# Side chains at the interface of a minibinder and a Rhodopseudomonas DUF2249 protein

The target was a DUF2249 domain-containing protein from Rhodopseudomonas, possibly just one domain of it.

Target sequence: MLLGMKQQQLVPSIDVRTLPRSSRHPTVFSLFDQLAPGHSLELLSDHDPRPLRYLFDVRRTASFHWDYLQAGSTVWRVRIRKLAGASDSAAAAG

Starting minibinder: RKKIKRRMKKMARNLGKEYGKRAGRDLKRLFKRIKKEEEEQEEDDEDELYERILHRAYVFLYEKYGVDDEDFLKLIQ

The predicted pose of the binder on its target:
Amino acid sequence: MLLGMKQQQLVPSIDVRTLPRSSRHPTVFSLFDQLAPGHSLELLSDHDPRPLRYLFDVRRTASFHWDYLQAGSTVWRVRIRKLAGASDSAAAAG
Amino acid sequence: RKKIKRRMKKMARNLGKEYGKRAGRDLKRLFKRIKKEEEEQEEDDEDELYERILHRAYVFLYEKYGVDDEDFLKLIQ
């Protein structure tokens, strides 16, 4: 019974096509911030979410891993994982 | 490199059409700055260079002109 039984139900998925355009980025960042380290969310979109990855590179530098699970012309699926151990990079360390 | 230069010119022209001449000029200025910086880095793969250009362009346009990801993707086609 070693089939990775937790993965089937514990990866939250968000379909940004159901959100207003102005809410898409804030919602994804909010869900990412709620993740425990090592956990992931999946993004479903009707376009390449490459611009969102650019924002992650700036706003959550070195704190995430980005995997394209599906890169089709009409359906794009990406997994974004929160990395463990990146918590004390320069945040308010003044 | 010549393909990247043509793509950047097209992007700035389209941006000026959709968001005004000032936005187009700002993007051209950004591209000029990036080109100068990248001339010191001769080992770059063309695809990686283009990705860095797109990354900087999108962040700039999103922050200054509110260009969202769908509109940005149209600009780079």

Every structure and binding outcome described here came from computation rather than experiment.

## The binder's third helix

The first trial put glutamine in place of the binder's His55, and the design ranked far higher. The starting design had no reliable binding mode, whereas Gln55 lay against the target's Tyr54 and Val58 and hydrogen-bonded to its Asp57. A flexible side chain ending in an amide may suit this mix of greasy and acidic neighbors. This design became the incumbent, the one to beat.

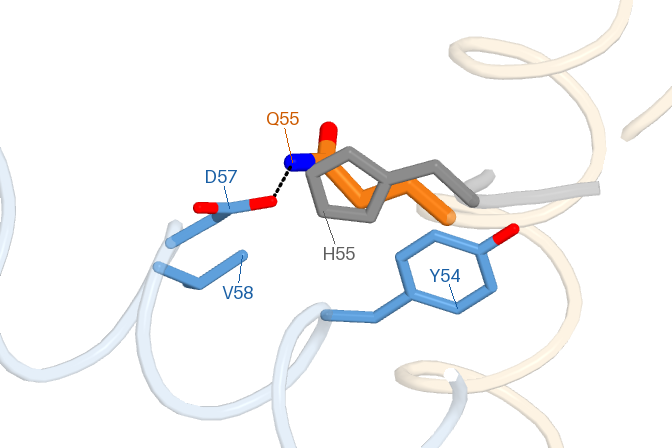
Glutamine (orange) in place of the binder's His55 (gray), with the target's Tyr54, Asp57 and Val58 in blue. These views use one predicted model apiece and draw its polar contacts as dashes; the text counts only contacts that most of the models share.

## The fourth helix and the target's loop

Tyrosine in place of the binder's Asp69 brought a large predicted loss. Asp69 had hydrogen-bonded to the target's His25 and touched its His47 and Pro51. With tyrosine, the binder could no longer be placed with confidence, perhaps because a bulky neutral ring could not stand in for a carboxylate between the histidines.

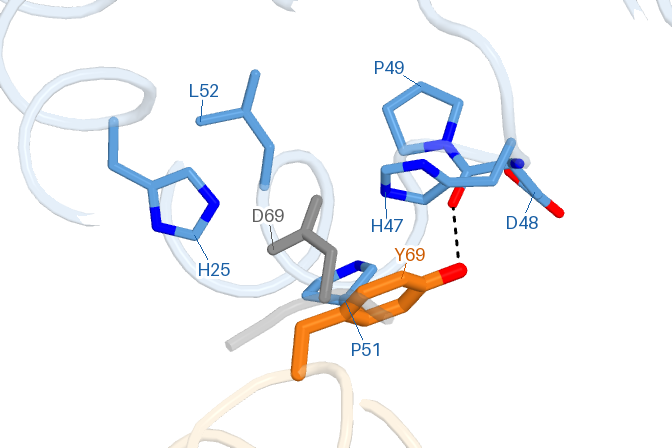
Tyrosine in place of binder Asp69, with target His25, His47, Asp48, Pro49, Pro51 and Leu52.

With arginine in place of the binder's Leu73, predicted affinity fell sharply. Leucine had rested on the target's His47, Asp48 and Pro51, and the variant had no dependable position. Although Asp48 offered an opposite charge, covering the histidine and proline rings probably mattered more.

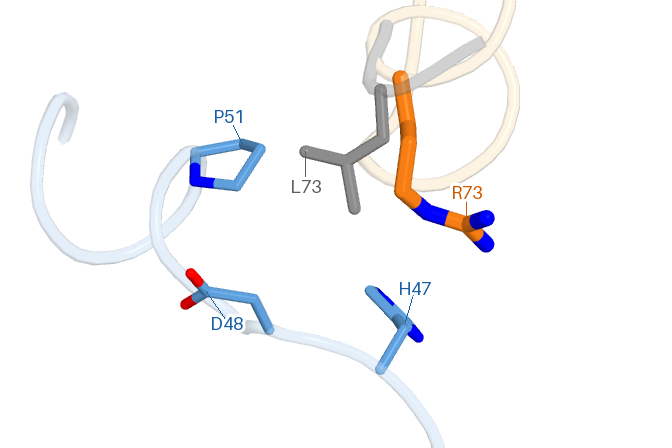
Arginine in place of binder Leu73, with target His47, Asp48 and Pro51.

The next trial combined isoleucine in place of the binder's Leu54 with methionine in place of its Asp69, and the modelled interaction got much weaker. No convincing complex emerged. Methionine could not reproduce aspartate's hydrogen bond to target His25, while isoleucine altered the side chain touching target Tyr54. Either could have been responsible.

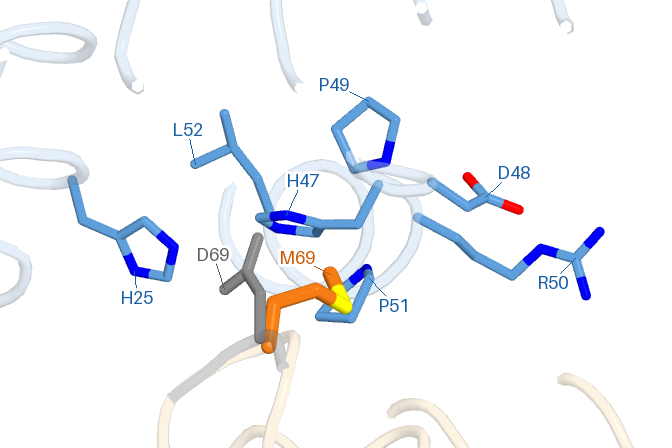
Methionine in place of binder Asp69, overlaid on the earlier design's pose, with target His25, His47, Pro51 and neighboring residues.

## Around the target's Tyr54 and Val58

A binder with methionine in place of Gln55 and arginine in place of Asp68 ranked far lower. Gln55 had donated a hydrogen bond to target Asp57, which methionine cannot do. Asp68 had formed a salt bridge with target Arg21, which an arginine would tend to repel. The binding mode became uncertain, and the two effects could not be separated.

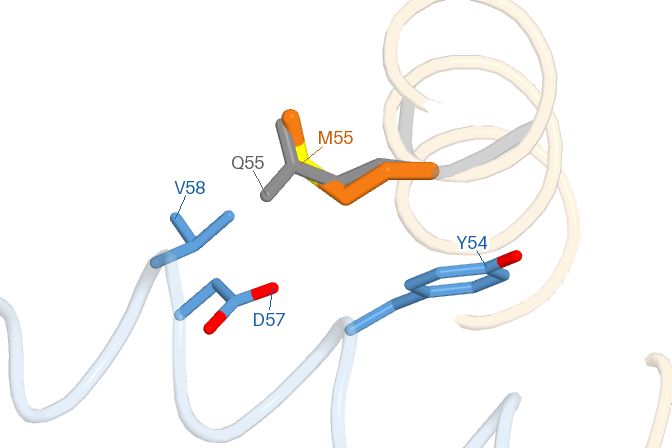
Methionine in place of binder Gln55, overlaid on the earlier design's pose, with target Tyr54, Asp57 and Val58.

Glutamate in place of the binder's Val59 was expected to hurt badly. Valine had nestled against the target's Leu55 and Val58, and the variant found no clear seat. A charge pressed onto these hydrocarbon side chains would likely give up water without gaining a partner.

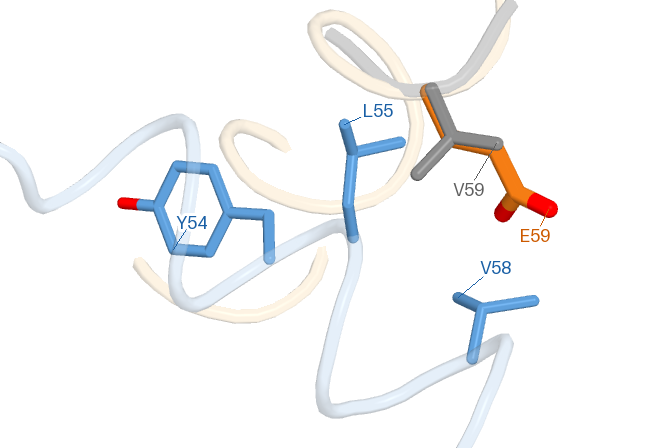
Glutamate in place of binder Val59, overlaid on the earlier design's pose, with target Tyr54, Leu55 and Val58.

Aspartate in place of the binder's Glu51, together with isoleucine in place of its Leu54, gave a large predicted loss. Both positions still met target Tyr54, but the shorter acid paired with target Arg53 instead of Arg50. Farther away, binder Tyr58 stopped leaning on target His25, binder Glu63 lost its salt bridge to target Arg59, and binder Phe72 left target Pro51. The pattern suggested that even conservative substitutions could shift the whole binder.

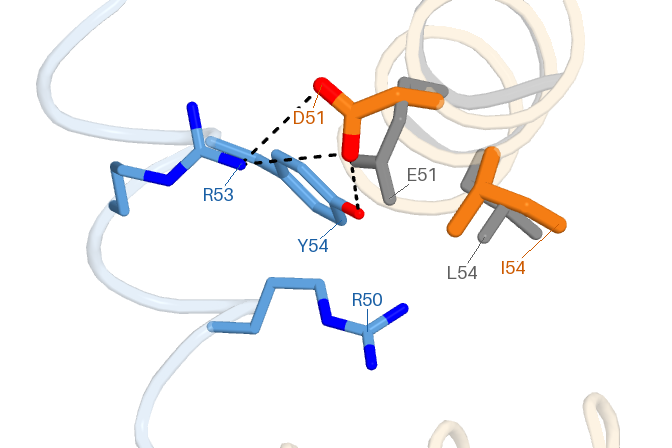
Aspartate in place of binder Glu51 and isoleucine in place of Leu54, with target Arg50, Arg53 and Tyr54.

## Around the target's His25 and Pro51

With glutamate in place of the binder's Asp69 and tyrosine in place of its Leu73, predicted affinity rose. The longer acid traded the hydrogen bond to target His25 for bonds to His47 and the backbone of Leu52. Tyr73 still covered target His47 and Pro51 and added a hydrogen bond to the backbone of Asp48. Binder Glu70 gained a salt bridge with target Arg24, although binder Phe72 slipped off Pro51. Extra reach toward the target's backbone may have helped, but neither substitution was tested alone. Both passed into the new incumbent.

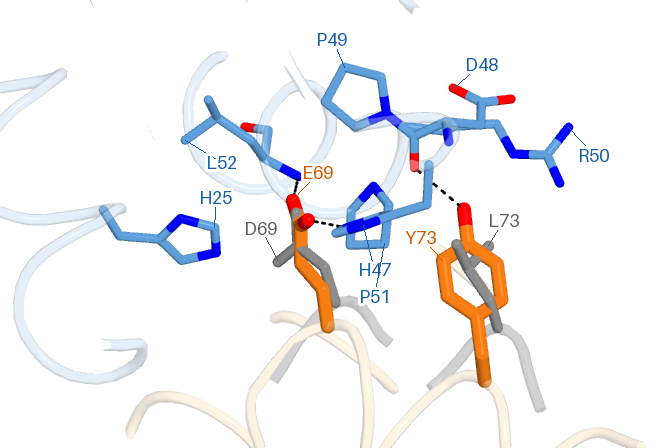
Glutamate in place of binder Asp69 and tyrosine in place of Leu73, with target His25, His47, Asp48, Pro51, Leu52 and nearby residues.

Valine in place of the binder's Tyr58, paired with aspartate in place of its Glu70, made the modelled interaction much weaker. Tyr58 had spanned the target's His25, Pro51, Tyr54 and Leu55 and hydrogen-bonded to His25, a job for which valine lacks both the size and the hydroxyl. Shortening Glu70 may also have strained its salt bridges with target Arg21 and Arg24. The variant's placement was unreliable.

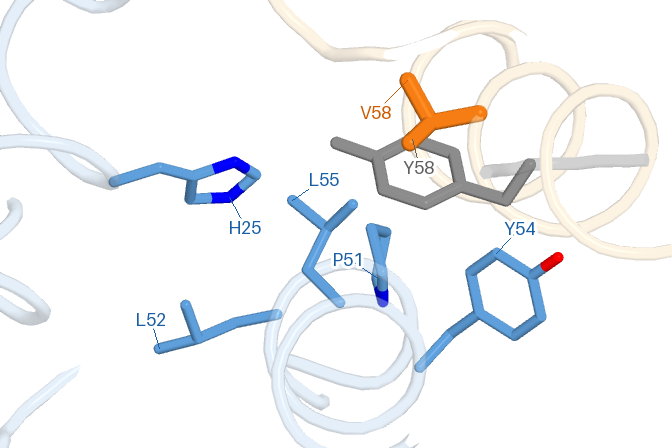
Valine in place of binder Tyr58, with target His25, Pro51, Leu52, Tyr54 and Leu55.

Another trial coupled valine in place of the binder's Tyr58 with aspartate in place of its Glu63, and it ranked far below the incumbent. Again no trustworthy complex formed. The missing ring was the common suspect, but a shorter acid might also have struggled to reach Glu63's partner, target Arg59.

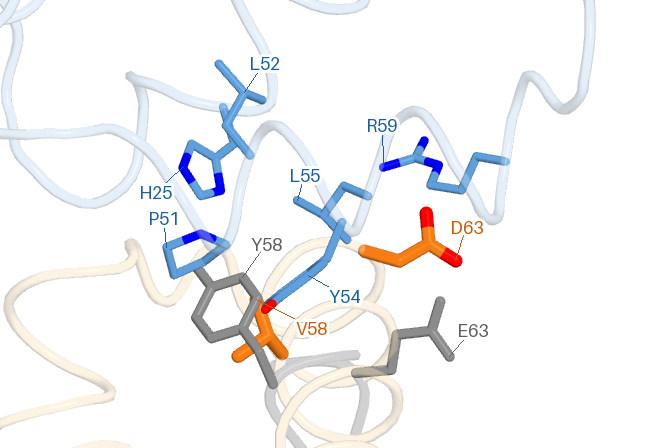
Valine in place of binder Tyr58 and aspartate in place of Glu63, with target His25, Pro51, Tyr54, Leu55 and Arg59 among the residues drawn.

## The approach to the third helix

Serine in place of the binder's Glu43 and alanine in place of its Glu48 produced a predicted gain. Neither position touched the target consistently before or after, so their contacts did not explain the result. Thinning a very acidic stretch may have eased repulsion within the binder, and alanine generally favors helices. The incumbent took on both substitutions.

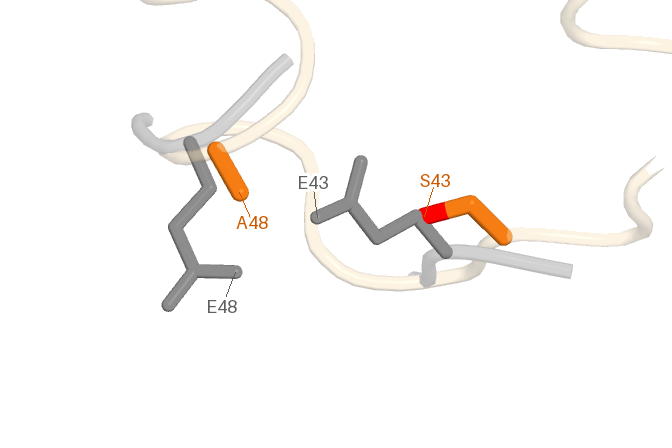
Serine in place of binder Glu43 and alanine in place of Glu48, with no target residue near enough to draw.

## The fourth helix and the target's Arg21 and Arg24

Predicted affinity fell steeply with leucine in place of the binder's Glu69 and valine in place of its Glu70. Hydrocarbon side chains could supply neither Glu69's hydrogen bonds to target His47 and Leu52 nor Glu70's salt bridge to target Arg24. Removing Glu70's charge from beside target Asp46 apparently did not compensate, and the binder had no well-defined position.

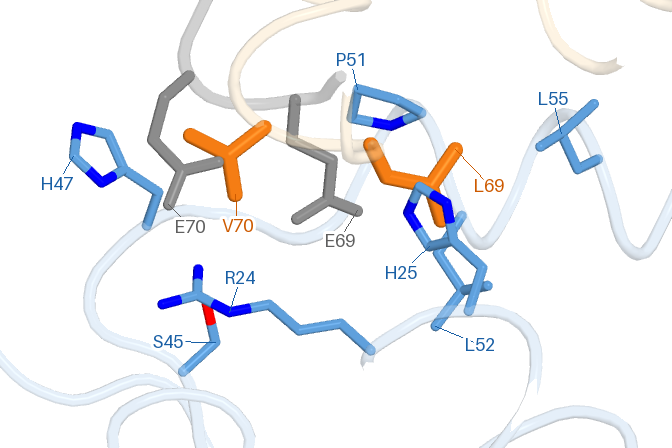
Leucine in place of binder Glu69 and valine in place of Glu70, with target residues including Arg24, His25, His47, Pro51 and Leu52.

A design with leucine in place of the binder's Asp71 and phenylalanine in place of its Tyr73 ranked much lower. Asp71's salt bridge with target Arg21 vanished, and leucine found no lasting partner. Phenylalanine, lacking the hydroxyl, lost the bond to target Asp48's backbone and touched only Pro51. Binder Glu69 also withdrew from target Pro49, and Glu70 from Arg24 and His47, suggesting that these neighboring contacts supported one another.

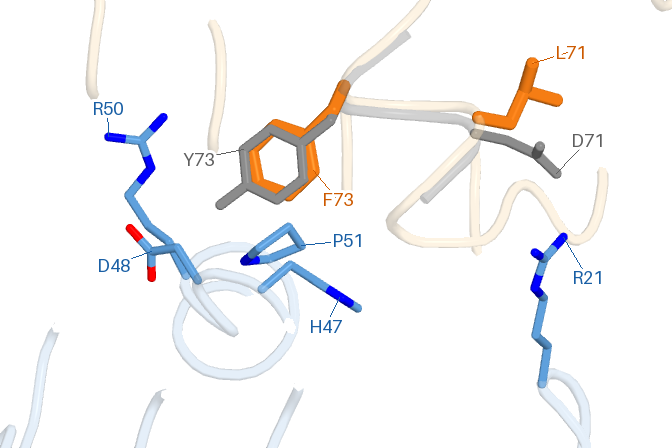
Phenylalanine in place of binder Tyr73 and leucine in place of Asp71, with target Arg21, His47, Asp48, Arg50 and Pro51.

## Across both contact helices

Tyrosine in place of the binder's Gln55 plus tryptophan in place of its Tyr58 was expected to hurt greatly. The pair removed the groups that had hydrogen-bonded to target Asp57 and His25, and left the binding mode unresolved. Larger rings may have crowded the surface around target Tyr54.

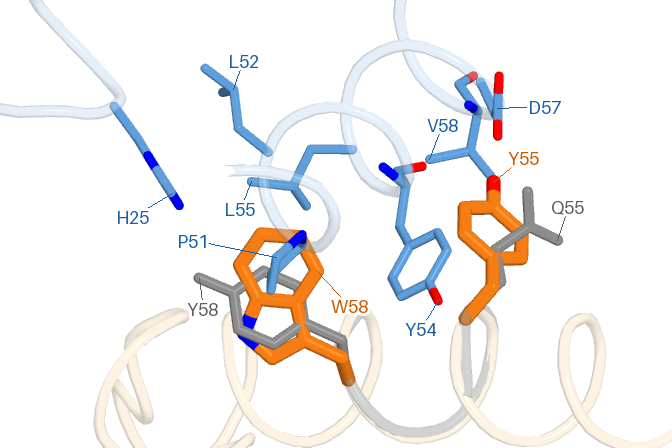
Tryptophan in place of binder Tyr58 and tyrosine in place of Gln55, overlaid on the earlier design's pose, with target residues including His25, Tyr54 and Asp57.

The modelled interaction got weaker with glutamate in place of the binder's Tyr62 and aspartate in place of its Glu69. Glu62 stayed against target Leu55 and gained a salt bridge to Arg59, but no longer covered His25. Asp69 hydrogen-bonded to target His25 and His47 yet missed Pro49 and the Leu52 backbone. Binder Val59 also lost target Leu55, and binder Glu70 lost His47. The new polar contacts seemingly did not repay the looser fit.

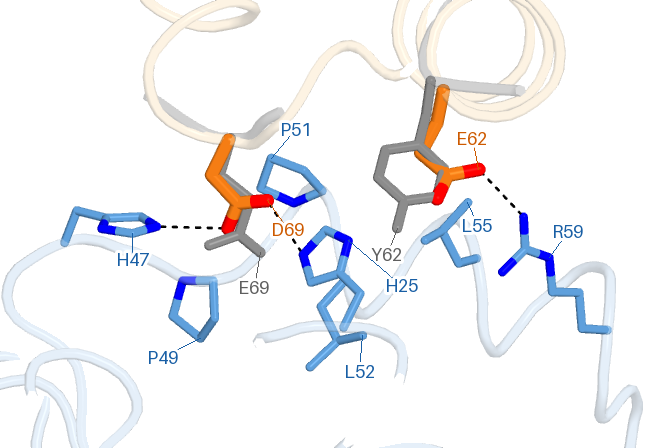
Aspartate in place of binder Glu69 and glutamate in place of Tyr62, with target residues including His25, His47, Leu52, Leu55 and Arg59.

Alanine in place of the binder's Glu63 caused a large predicted loss. It removed the salt bridge to target Arg59, and the complex could not be modelled reliably. That charge pair may have anchored this end of the helix.

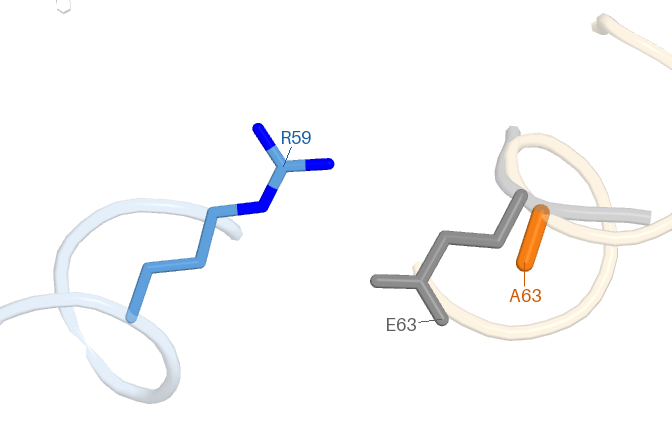
Alanine in place of binder Glu63, overlaid on the earlier design's pose, with target Arg59.

Leucine in place of the binder's Glu69, this time alone, ranked far lower. Glutamate had fitted among the target's His25, His47, Pro49 and Pro51, hydrogen-bonding to His47 and the Leu52 backbone. Leucine left the placement in doubt, as had every uncharged residue tried there, which pointed to a need for the carboxylate.

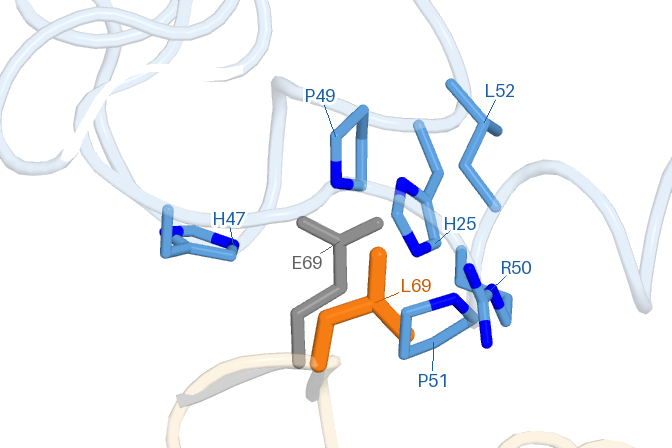
Leucine in place of binder Glu69, overlaid on the earlier design's pose, with target His25, His47, Pro49, Arg50, Pro51 and Leu52.

## What the target wants

The best design was the incumbent from the eleventh trial, carrying Ser43, Ala48, Gln55, Glu69 and Tyr73. It ranked far above the start and had a confidently predicted interface.

Final minibinder: RKKIKRRMKKMARNLGKEYGKRAGRDLKRLFKRIKKEEEEQESDDEDALYERILQRAYVFLYEKYGVDEEDFYKLIQ

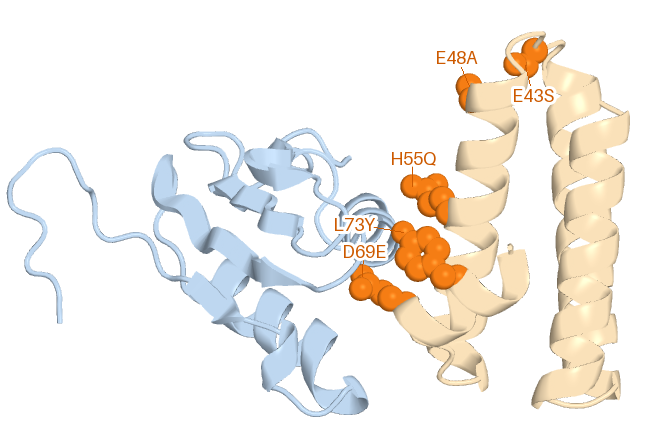
The final complex, with the target pale blue, the binder pale orange and side chains that differ from the start as orange spheres.

On the binder's third helix, the predictions favored Tyr58, Val59 and Tyr62 over the patch around target His25 and Leu55, with Leu54 against target Tyr54 and Gln55 reaching target Asp57. On the fourth helix, they favored an acid at 69, best as glutamate alongside Tyr73, so that both bonded to the target's backbone. Binder acids matched the surrounding target arginines: Glu51 with Arg50, Glu63 with Arg59, Asp68 and Asp71 with Arg21, and Glu70 with Arg24.

The clearest things to avoid, each tested alone, were a neutral residue at binder position 69, glutamate at 59, alanine at 63 and arginine at 73. Paired substitutions also argued, less directly, against resizing Tyr58 or shortening the interface glutamates. Overall, the predictions favored close-fitting rings and hydrocarbon over the target's nonpolar surface, with acids long enough to reach its histidines, backbone and arginines.